# Mutating an antibody against a sulfur carrier protein

We started from an antibody Fv modelled against the molybdopterin synthase sulfur carrier subunit from Alphaproteobacteria, with its light chain making most of the contacts.

The starting antibody: VH: EVQLLESGGGLVQPGGSLRLSCAASGFPFIDYLMSWVRQAPGKGLEWVSSIIGSEATTYYADSVKGRFTISRDNSKNTLYLQMNSLRAEDTAVYYCARHKAGSSDENEDPVVWGQGTTVTVSS VL: QAVLTQPASLSASPGASASLTCTLRSGESIRGFWVYWYQQKPGSPPQYLLRYKSDSAKQQGSGVPSRFSGSKDASANAGILLISGLQSEDEADYYCMIFLDSLEVFGGGTKLTVL

The target: MTKLLFFGRTRDAAGCGEMDCEIPAAIESVADLRAWIASRDPALGAVLAARDIRVAADQCICVNEGASIRGASEIAFMPPLSGG

Here is the predicted structure of the unmutated complex.
């Protein structure tokens, strides 16, 4: 059981700030996770696919789309900080 | 307000072709998942095809793959369904639908349906 | 085998409650899906009622009365549409839907009769 956290516009798109999720064992990377979410919620998936949406696994910023999310307890989707 | 209006239905013989249109207003078209859903007389709803994203990723029901092509013209805010090699079982009311990701900050439903256009495939 | 199964018909009295089920038969848990609910009256297009994933992730349609609500029955692997305080205008066909592998999957629909 993994907790997905959604910040900023990703919160609106998800309809919630967090949700519990059973991520299949075959889902290894950030890219895999984005595709899997899109398979169950295509409109959310389209929002999460924006290149400026960053991912953190257990509070550790994932540096690229190939980064592993395996074994994470929490995975956060974050837009850029507001520049005001 | 969000509105979807289908057109282009009609009577066509088996093996014929028809192009359906769905005119969209009240939202920026390119950012949404757009779908065609059909309903045969006296039957339930059956998803046909969808298109989403800036790359125009498309999906098709197995029953229409190779015969139908979904497309859109973002400058006209119009969704299309090109239907080729039509069969009697394609007879239905065809609805266009729009899906939006969540809307907790907006007074807008995540799904909006058009009024439908009728396609009859008969000899 | 249908991926989403709904009973073909259901009857209930005015003022009573109706519980409409939408059973997922894919082998996956319903817990992981947004379950969408639509109402369709004769001669009209479907209309969005609500979607439900959990008590913290749900969205009522604009103008849809609060007597319509969503839930899930984990033991039956089903989404539930509850309609309380039934009125004659609630007589309609009701469809559930999920996104499965990016495809839209509809249940067969339930005809609700209010007697």
């Amino acid at each position: 059981m993994t907790k997905l956290l959604f910040f900023g516009r990703t919160r609106d798109a998800a309809g919630c700030g967090e949700m519990d999720c059973e991520i299949p064992a075959a889902i290894e990377s950030v890219a895999d996770l984005r595709a899997w979410i899109a398979s169950r919620d295509p409109a959310l998936g389209a929002v999460l696919a924006a290149r400026d949406i960053r991912v953190a696994a257990d509070q550790c910023i994932c540096v690229n789309e190939g980064a592993s999310i395996r074994g994470a307890s929490e995975i956060a989707f974050m837009p850029p900080l507001s520049g005001g | 307000e969000v509105q979807l209006l289908e057109s282009g239905g009609g009577l066509v013989q088996p093996g014929g072709s028809l192009r359906l249109s769905c005119a969209a207003s009240g939202f920026p078209f390119i950012d949404y998942l757009m779908s065609w859903v059909r309903q045969a007389p006296g039957k339930g709803l059956e998803w046909v095809s969808s298109i989403i994203g800036s790359e125009a990723t498309t999906y098709y029901a197995d029953s229409v793959k190779g015969r139908f092509t979904i497309s859109r013209d973002n400058s006209k805010n119009t969704l299309y369904l090109q239907m080729n090699s039509l069969r009697a079982e394609d007879t239905a009311v065809y609805y266009c639908a729009r899906h939006k990701a969540g809307s907790s900050d907006e007074n807008e439903d995540p799904v909006v349906w058009g009024q439908g256009t009728t396609v009859t495939v008969s000899s | 085998q249908a991926v989403l199964t709904q009973p073909a018909s259901l009857s209930a009295s005015p003022g009573a409650s109706a519980s409409l089920t939408c059973t997922l038969r894919s082998g996956e848990s319903i817990r992981g899906f947004w379950v969408y609910w639509y109402q369709q009256k004769p001669g009209s297009p479907p209309q969005y009622l609500l979607r439900y994933k959990s008590d913290s992730a749900k969205q009522q349609g604009s103008g849809v009365p609060s007597r319509f609500s969503g839930s899930k029955d984990a033991s039956a692997n089903a989404g539930i549409l509850l309609i309380s305080g039934l009125q004659s205008e609630d007589e309609a066909d009701y469809y559930c839907m999920i996104f499965l592998d990016s495809l839209e999957v509809f249940g067969g629909g339930t005809k609700l009769t209010v007697l």

Numbering runs sequentially along each chain, and antibody residues are marked heavy or light. The light CDR-L1 and CDR-L3 loops gathered around target Ser39 to Pro42, with light Arg31 forming a salt bridge to target Glu22. CDR-L2 lay against target Cys16 and Met19, while the heavy chain covered target Ala13, Pro42, Ala43 and Ala46.

Every structure and outcome here came from computational prediction, and none from an experiment.

## 1. Heavy Ala101 and light Lys53

The first variant changed heavy alanine 101 to leucine and light lysine 53 to asparagine. The alanine had rested against target Ala13 and Ala43, the lysine against target Met19.

The pair was predicted to destabilize the complex severely, and no reliable placement emerged. Leucine may have crowded a shallow site, or asparagine may have fallen short of the methionine.

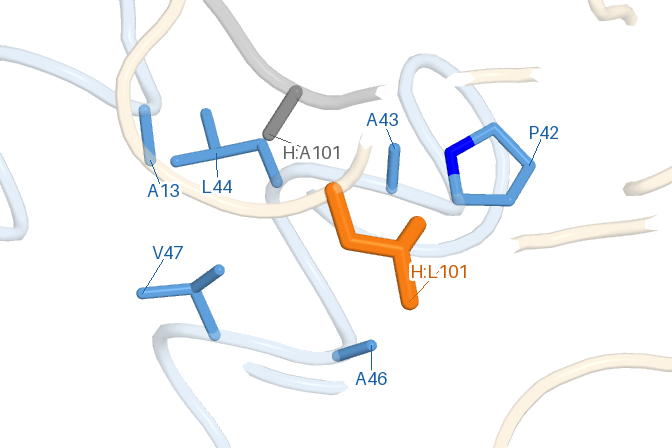
Heavy alanine 101 to leucine, overlaid on the baseline pose near target Ala13 and Ala43, with the old side chain gray, the new one orange and target residues blue. These views use one predicted model apiece and draw its polar contacts as dashes; the text counts only contacts that most of the models share.

## 2. Heavy Lys100 and light Gly32

Back on the starting baseline, heavy lysine 100 went to phenylalanine and light glycine 32 to glutamine. The lysine had grazed target Ala43, and the glycine backbone had hydrogen-bonded to target Arg40.

The prediction was a large destabilization. The antibody's position became uncertain, so the contacts could not show whether either bulkier side chain was responsible.

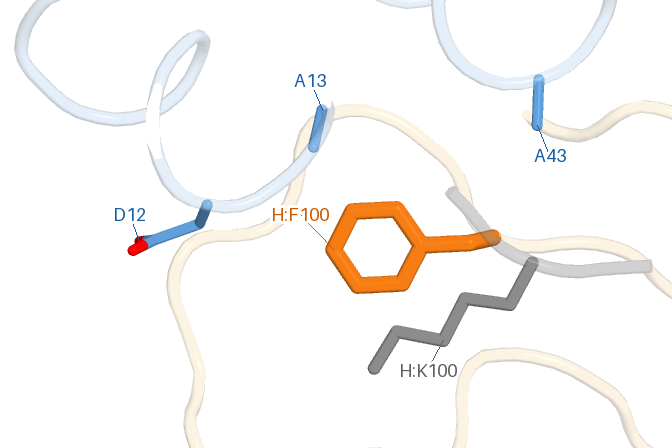
Heavy lysine 100 to phenylalanine, with target Asp12, Ala13 and Ala43.

## 3. Light Phe99 and Ser102

Next came light phenylalanine 99 to histidine and light serine 102 to leucine. The ring had lain against target Arg40 and Pro42, while the serine shared a backbone hydrogen bond with target Ser39.

These mutations were predicted to destabilize the complex greatly, leaving no dependable structure. Perhaps the smaller, polar histidine was a poor partner for the proline's nonpolar ring.

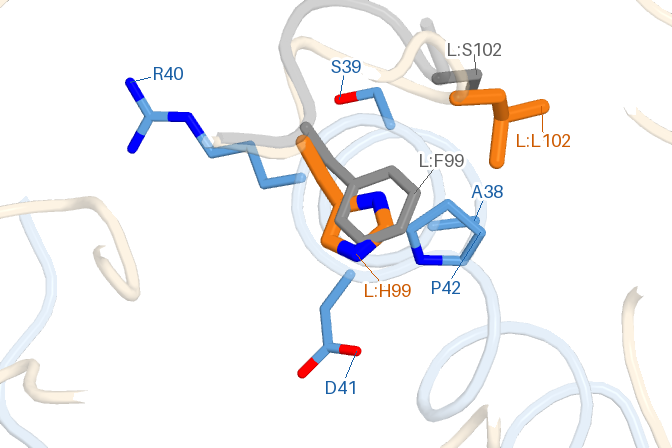
Light phenylalanine 99 to histidine and serine 102 to leucine, overlaid on the baseline pose beside target Ala38 to Pro42.

## 4. Light Phe33 and Phe99

This variant added two hydroxyls, taking light phenylalanine 33 to tyrosine and light phenylalanine 99 to tyrosine. Both rings had touched target Arg40, and the second also target Pro42.

A much less stable complex was predicted, with no trustworthy arrangement. One hydroxyl may have been buried without a hydrogen-bond partner, although this pair could not tell us which.

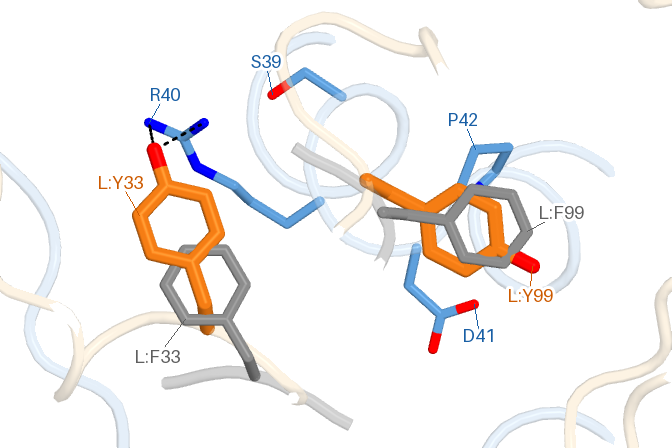
Light phenylalanines 33 and 99 to tyrosine, with target Ser39 to Pro42.

## 5. Heavy Ala101 and light Ser102

Here heavy alanine 101 to leucine accompanied light serine 102 to alanine. The original alanine had contacted target Ala13 and Ala43, and the serine had bonded to target Ser39, backbone to backbone.

The variant was predicted to be strongly destabilizing and could not be placed with confidence. Alanine can still make a backbone bond, so suspicion fell, without proof, on the leucine.

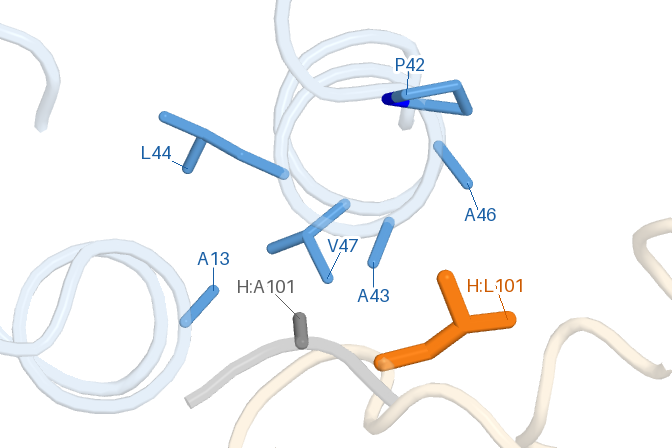
Heavy alanine 101 to leucine, among target Ala13, Ala43 and Val47.

## 6. Heavy Ala101 and light Asp101

Heavy alanine 101 went to methionine, and light aspartate 101 to leucine. The former had sat against target Ala13 and Ala43; the latter's backbone had bonded to that of target Ser39.

Predicted stability fell sharply, and the binding geometry was unresolved. Even a flexible methionine might have been too large, though losing a negative charge near target Arg40 could also have mattered.

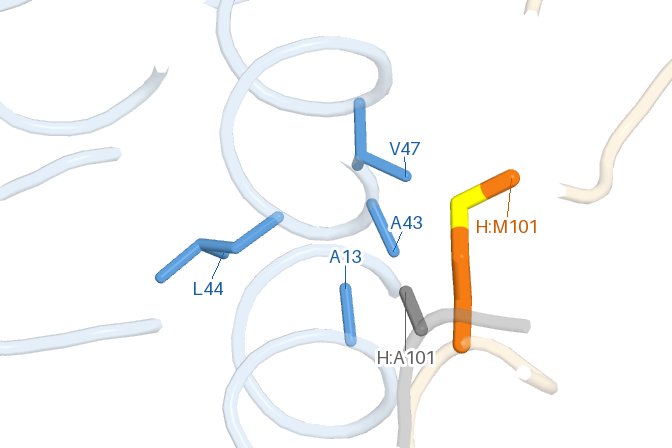
Heavy alanine 101 to methionine, with target Ala13, Ala43, Leu44 and Val47.

## 7. Light Trp34 and Phe99

Light tryptophan 34 to leucine was paired with light phenylalanine 99 to tyrosine. The tryptophan had hydrogen-bonded to target Asp41, and the phenylalanine had covered target Arg40 and Pro42.

Together they were predicted to destabilize the complex severely. No credible new contacts emerged, but leucine lacks the indole's surface and hydrogen-bond donor, and the tyrosine hydroxyl may have fitted poorly.

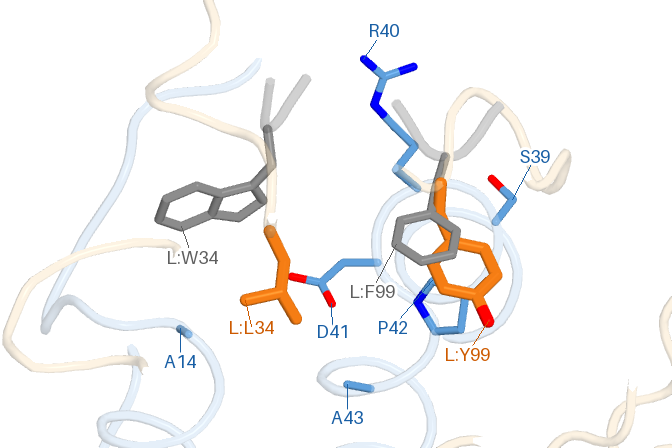
Light tryptophan 34 to leucine and phenylalanine 99 to tyrosine, with target Arg40, Asp41 and Pro42.

## 8. Light Asp101 and Ser102

The mutations were light aspartate 101 to asparagine and light serine 102 to proline. Both old residues had made main-chain hydrogen bonds with target Ser39.

The computed result was a major destabilization, without a settled pose. Proline has no amide hydrogen and restricts the backbone, so it plausibly disrupted that pairing; the lost charge may have contributed.

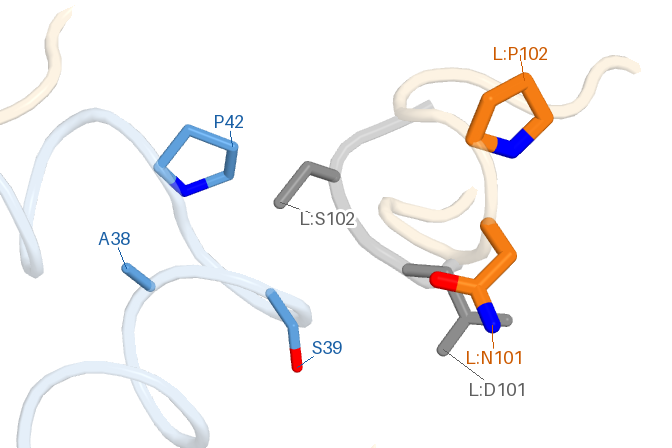
Light aspartate 101 to asparagine and serine 102 to proline, overlaid on the baseline pose near target Ala38, Ser39 and Pro42.

## 9. Light Gly32 and Ser102

Light glycine 32 changed to asparagine, and light serine 102 to asparagine. Both had used their backbones, reaching target Arg40 and Ser39 respectively.

This variant was predicted to stabilize the complex and became the baseline. Light Asn32 hydrogen-bonded to the backbone of target Glu22 and nestled against that residue and target Trp36. Light Asn102 kept its backbone bond and added packing against target Ser39. Nearby, light Arg31 reached target Met1, and light Asp101 gained a salt bridge to target Arg40. Short amides apparently suited these polar edges, though neither mutation was tested alone.

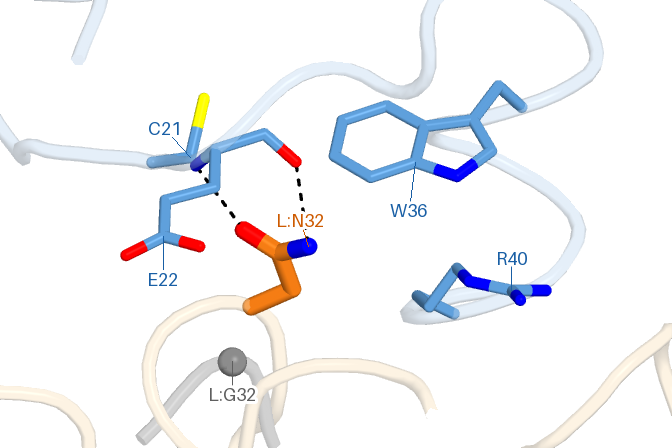
Light glycine 32 to asparagine, with target Glu22, Trp36 and Arg40.

## 10. Heavy Ser103 and light Asp101

On that baseline, heavy serine 103 went to tryptophan and light aspartate 101 to serine. Their backbones had paired with target Asp12 and Ser39 respectively, and the aspartate had held the salt bridge to target Arg40.

The complex was predicted to be far less stable, its geometry unclear. Crowding by the indole and removal of the charge were both plausible causes.

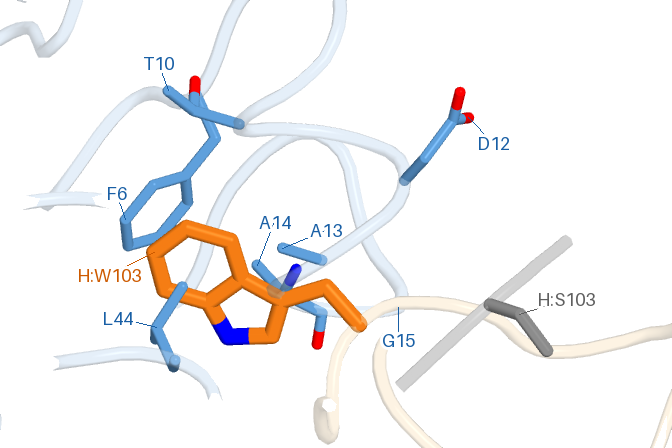
Heavy serine 103 to tryptophan, overlaid on the baseline pose near target Asp12 to Gly15.

## 11. Heavy Leu33 and Ile52

Then came heavy leucine 33 to valine and heavy isoleucine 52 to leucine. Both had leaned on target Pro42, the isoleucine also on target Ala46.

The swaps were predicted to destabilize the complex greatly, and no reliable fit remained. Since both stayed hydrophobic, side-chain reach and branching probably mattered around the proline.

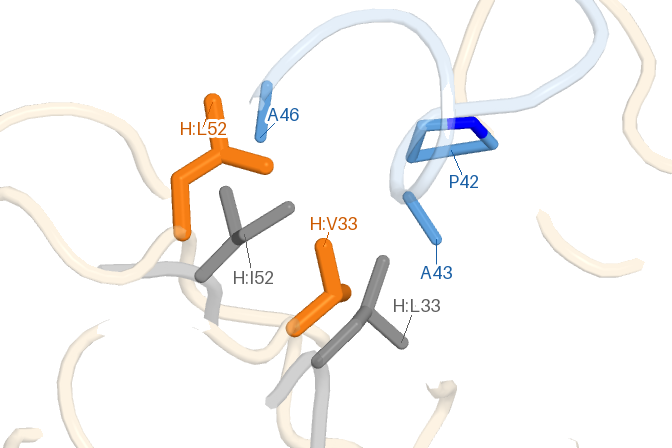
Heavy leucine 33 to valine and isoleucine 52 to leucine, with target Pro42, Ala43 and Ala46.

## 12. Heavy Gly53 and light Lys53

This variant combined heavy glycine 53 to asparagine with light lysine 53 to tyrosine. The glycine had no consistent target partner, while the lysine had lain along target Met19.

A more stable complex was predicted, and both mutations were carried forward. Light Tyr53 kept the methionine contact and hydrogen-bonded to the backbone of target Asp20; heavy Asn53 remained unengaged. Aromatic rings pack well against methionine, making tyrosine the likelier, though unproven, contributor. The gain came despite heavy Ala101 losing its packing and light Trp34 its bond to target Asp41.

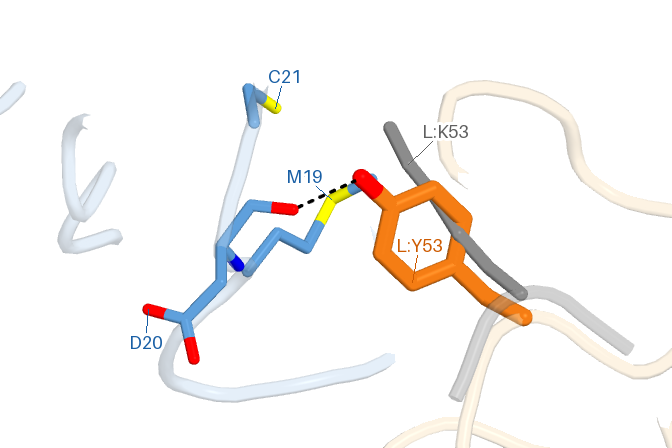
Light lysine 53 to tyrosine, with target Met19, Asp20 and Cys21.

## 13. Light Asn32 and Phe99

Light asparagine 32 reverted to glycine, alongside light phenylalanine 99 to tyrosine. The asparagine had engaged target Glu22, Trp36 and Arg40, and the phenylalanine target Arg40 and Pro42.

The combination was predicted to be strongly destabilizing. Glycine retained only the backbone bond to target Arg40, and light Arg31 lost target Met1. Those losses offered one explanation. Tyrosine preserved the ring's contacts, so any cost of its hydroxyl remained an inference.

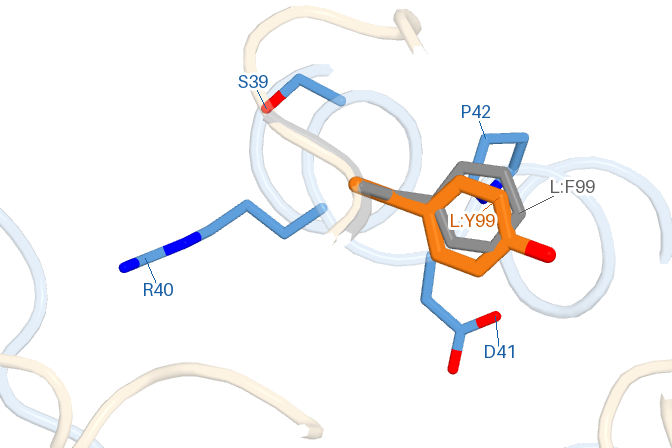
Light phenylalanine 99 to tyrosine, with target Ser39 to Pro42.

## 14. Heavy Pro28 and Ser103

Heavy proline 28 went to asparagine, and heavy serine 103 to glycine. Neither had a persistent target contact in this baseline.

Predicted stability was essentially unchanged, and the baseline stood. Both new residues also lacked partners, which probably explained the indifference, although light Arg51 gained a hydrogen bond to the backbone of target Ala14.

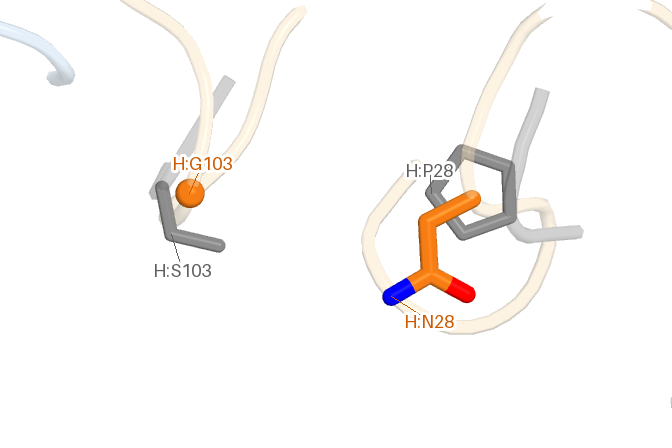
Heavy proline 28 to asparagine and serine 103 to glycine, with no target residue close enough to draw.

## 15. Light Ser56 and Ala57

In CDR-L2, light serine 56 changed to tyrosine and light alanine 57 to tyrosine. The serine had brushed target Cys16, and the alanine had packed against it.

These were predicted to destabilize the complex severely. Yet light Tyr57 touched target Cys16, Glu18 and Met19 and bonded to the glutamate's backbone, while heavy Ala101 regained target Ala43. Light Tyr56 found no partner, and light Arg31 lost target Met1. The contacts did not readily explain so large a loss.

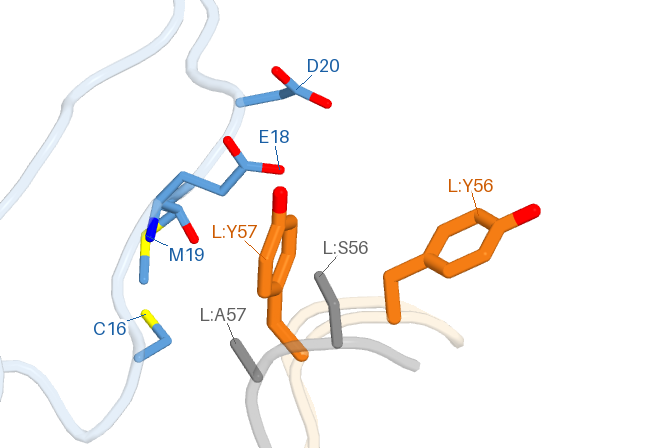
Light serine 56 and alanine 57 to tyrosine, with target Cys16, Glu18 and Met19.

## 16. Light Phe33 and Trp34

Here we had light phenylalanine 33 to tyrosine and light tryptophan 34 to tyrosine. In the baseline, they had rested on target Arg40 and Met19 respectively.

The pair was predicted to stabilize the complex, giving a new baseline. Both contacts survived, while light Tyr34 hydrogen-bonded to the backbone of target Ala14, and light framework Gln59 to that of target Gly15. The smaller ring may have let this target segment settle closer, though the credit could not be divided. Light Tyr33 was tolerated here, pointing toward light Tyr99 as the trouble in variant 4.

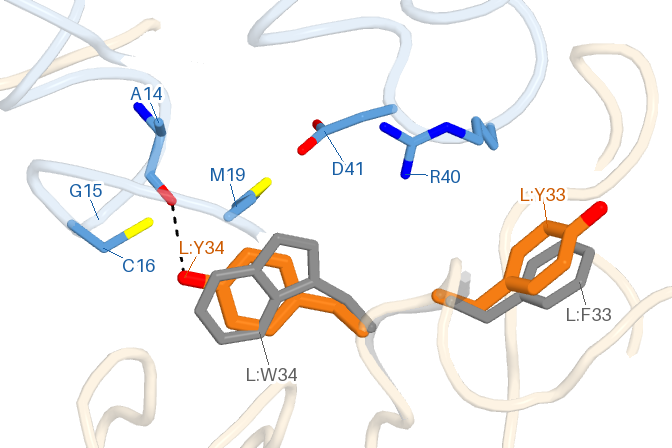
Light phenylalanine 33 and tryptophan 34 to tyrosine, with target Ala14, Gly15, Met19 and Arg40.

## 17. Heavy Tyr32 and Ser54

Heavy tyrosine 32 to aspartate came with heavy serine 54 to arginine. Neither original residue had consistently touched the target.

The prediction was neutral for stability, so neither mutation was kept. The new charges found no lasting target partners and presumably faced solvent.

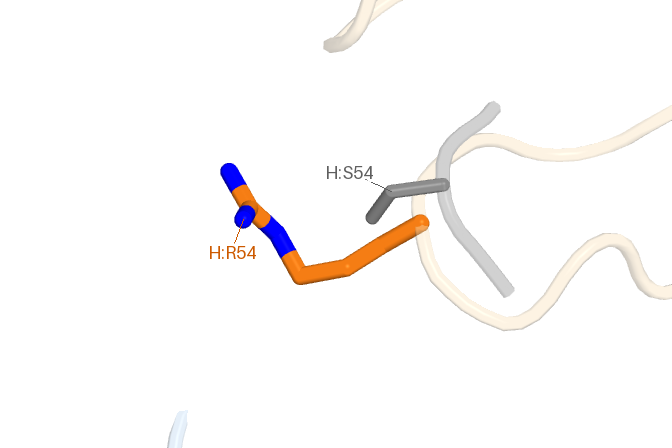
Heavy serine 54 to arginine, with no target residue near enough to show.

## 18. Heavy His99 and Pro110

Within CDR-H3, heavy histidine 99 went to arginine and heavy proline 110 to glycine. Both had lacked regular contact with the target.

This variant was predicted to destabilize the complex and was set aside. Neither replacement engaged the target, but light Gln59 lost its bond to target Gly15. A change in loop shape or flexibility may have acted indirectly.

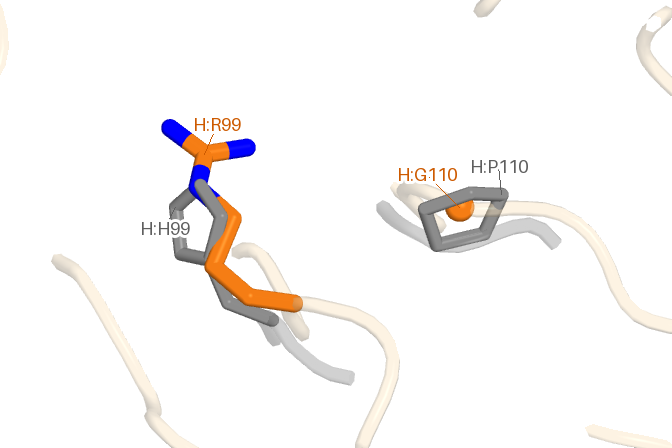
Heavy histidine 99 to arginine and proline 110 to glycine, with no target residue within drawing range.

## The resulting design and the target's preferences

The best design was variant 16, predicted to form a far more stable complex than the start. It carried heavy Asn53 and light Asn32, Tyr33, Tyr34, Tyr53 and Asn102.

Its sequence: VH: EVQLLESGGGLVQPGGSLRLSCAASGFPFIDYLMSWVRQAPGKGLEWVSSIINSEATTYYADSVKGRFTISRDNSKNTLYLQMNSLRAEDTAVYYCARHKAGSSDENEDPVVWGQGTTVTVSS VL: QAVLTQPASLSASPGASASLTCTLRSGESIRNYYVYWYQQKPGSPPQYLLRYYSDSAKQQGSGVPSRFSGSKDASANAGILLISGLQSEDEADYYCMIFLDNLEVFGGGTKLTVL

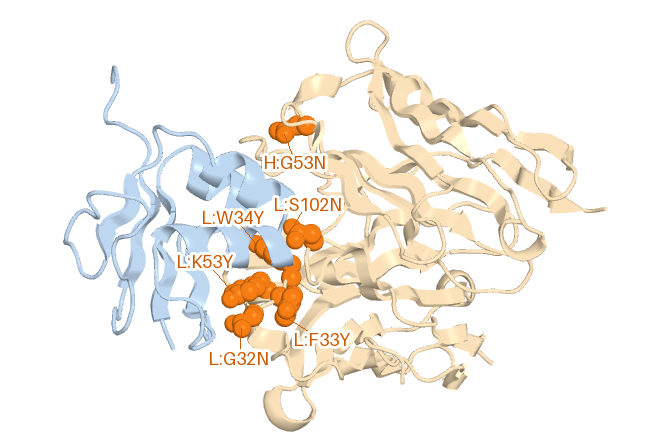
The whole final complex, with the target pale blue, the antibody pale orange and side chains that differ from the start as orange spheres.

So what did this target want? The predictions favored an interface carried by the light chain, with aromatic packing beside hydrogen bonds to the target's backbone. Light Tyr34 and Tyr53 supplied both around target Met19. Light Tyr33 and Phe99 covered target Arg40, with the phenylalanine and heavy Leu33 meeting target Pro42.

At the polar edges, they favored light Arg31 and Asn32 beside target Glu22, light Asp101 and Asn102 along target Ser39, and light Gln59 reaching target Gly15.

Because mutations came in pairs, the cautions remained tentative. The predictions disfavored polar rings at light 99, bulk at heavy 101 or at light 56 and 57, replacement of light Asp101, and reshaping of heavy Leu33 and Ile52. They favored keeping the existing packing while adding polar groups within reach of the target's backbone.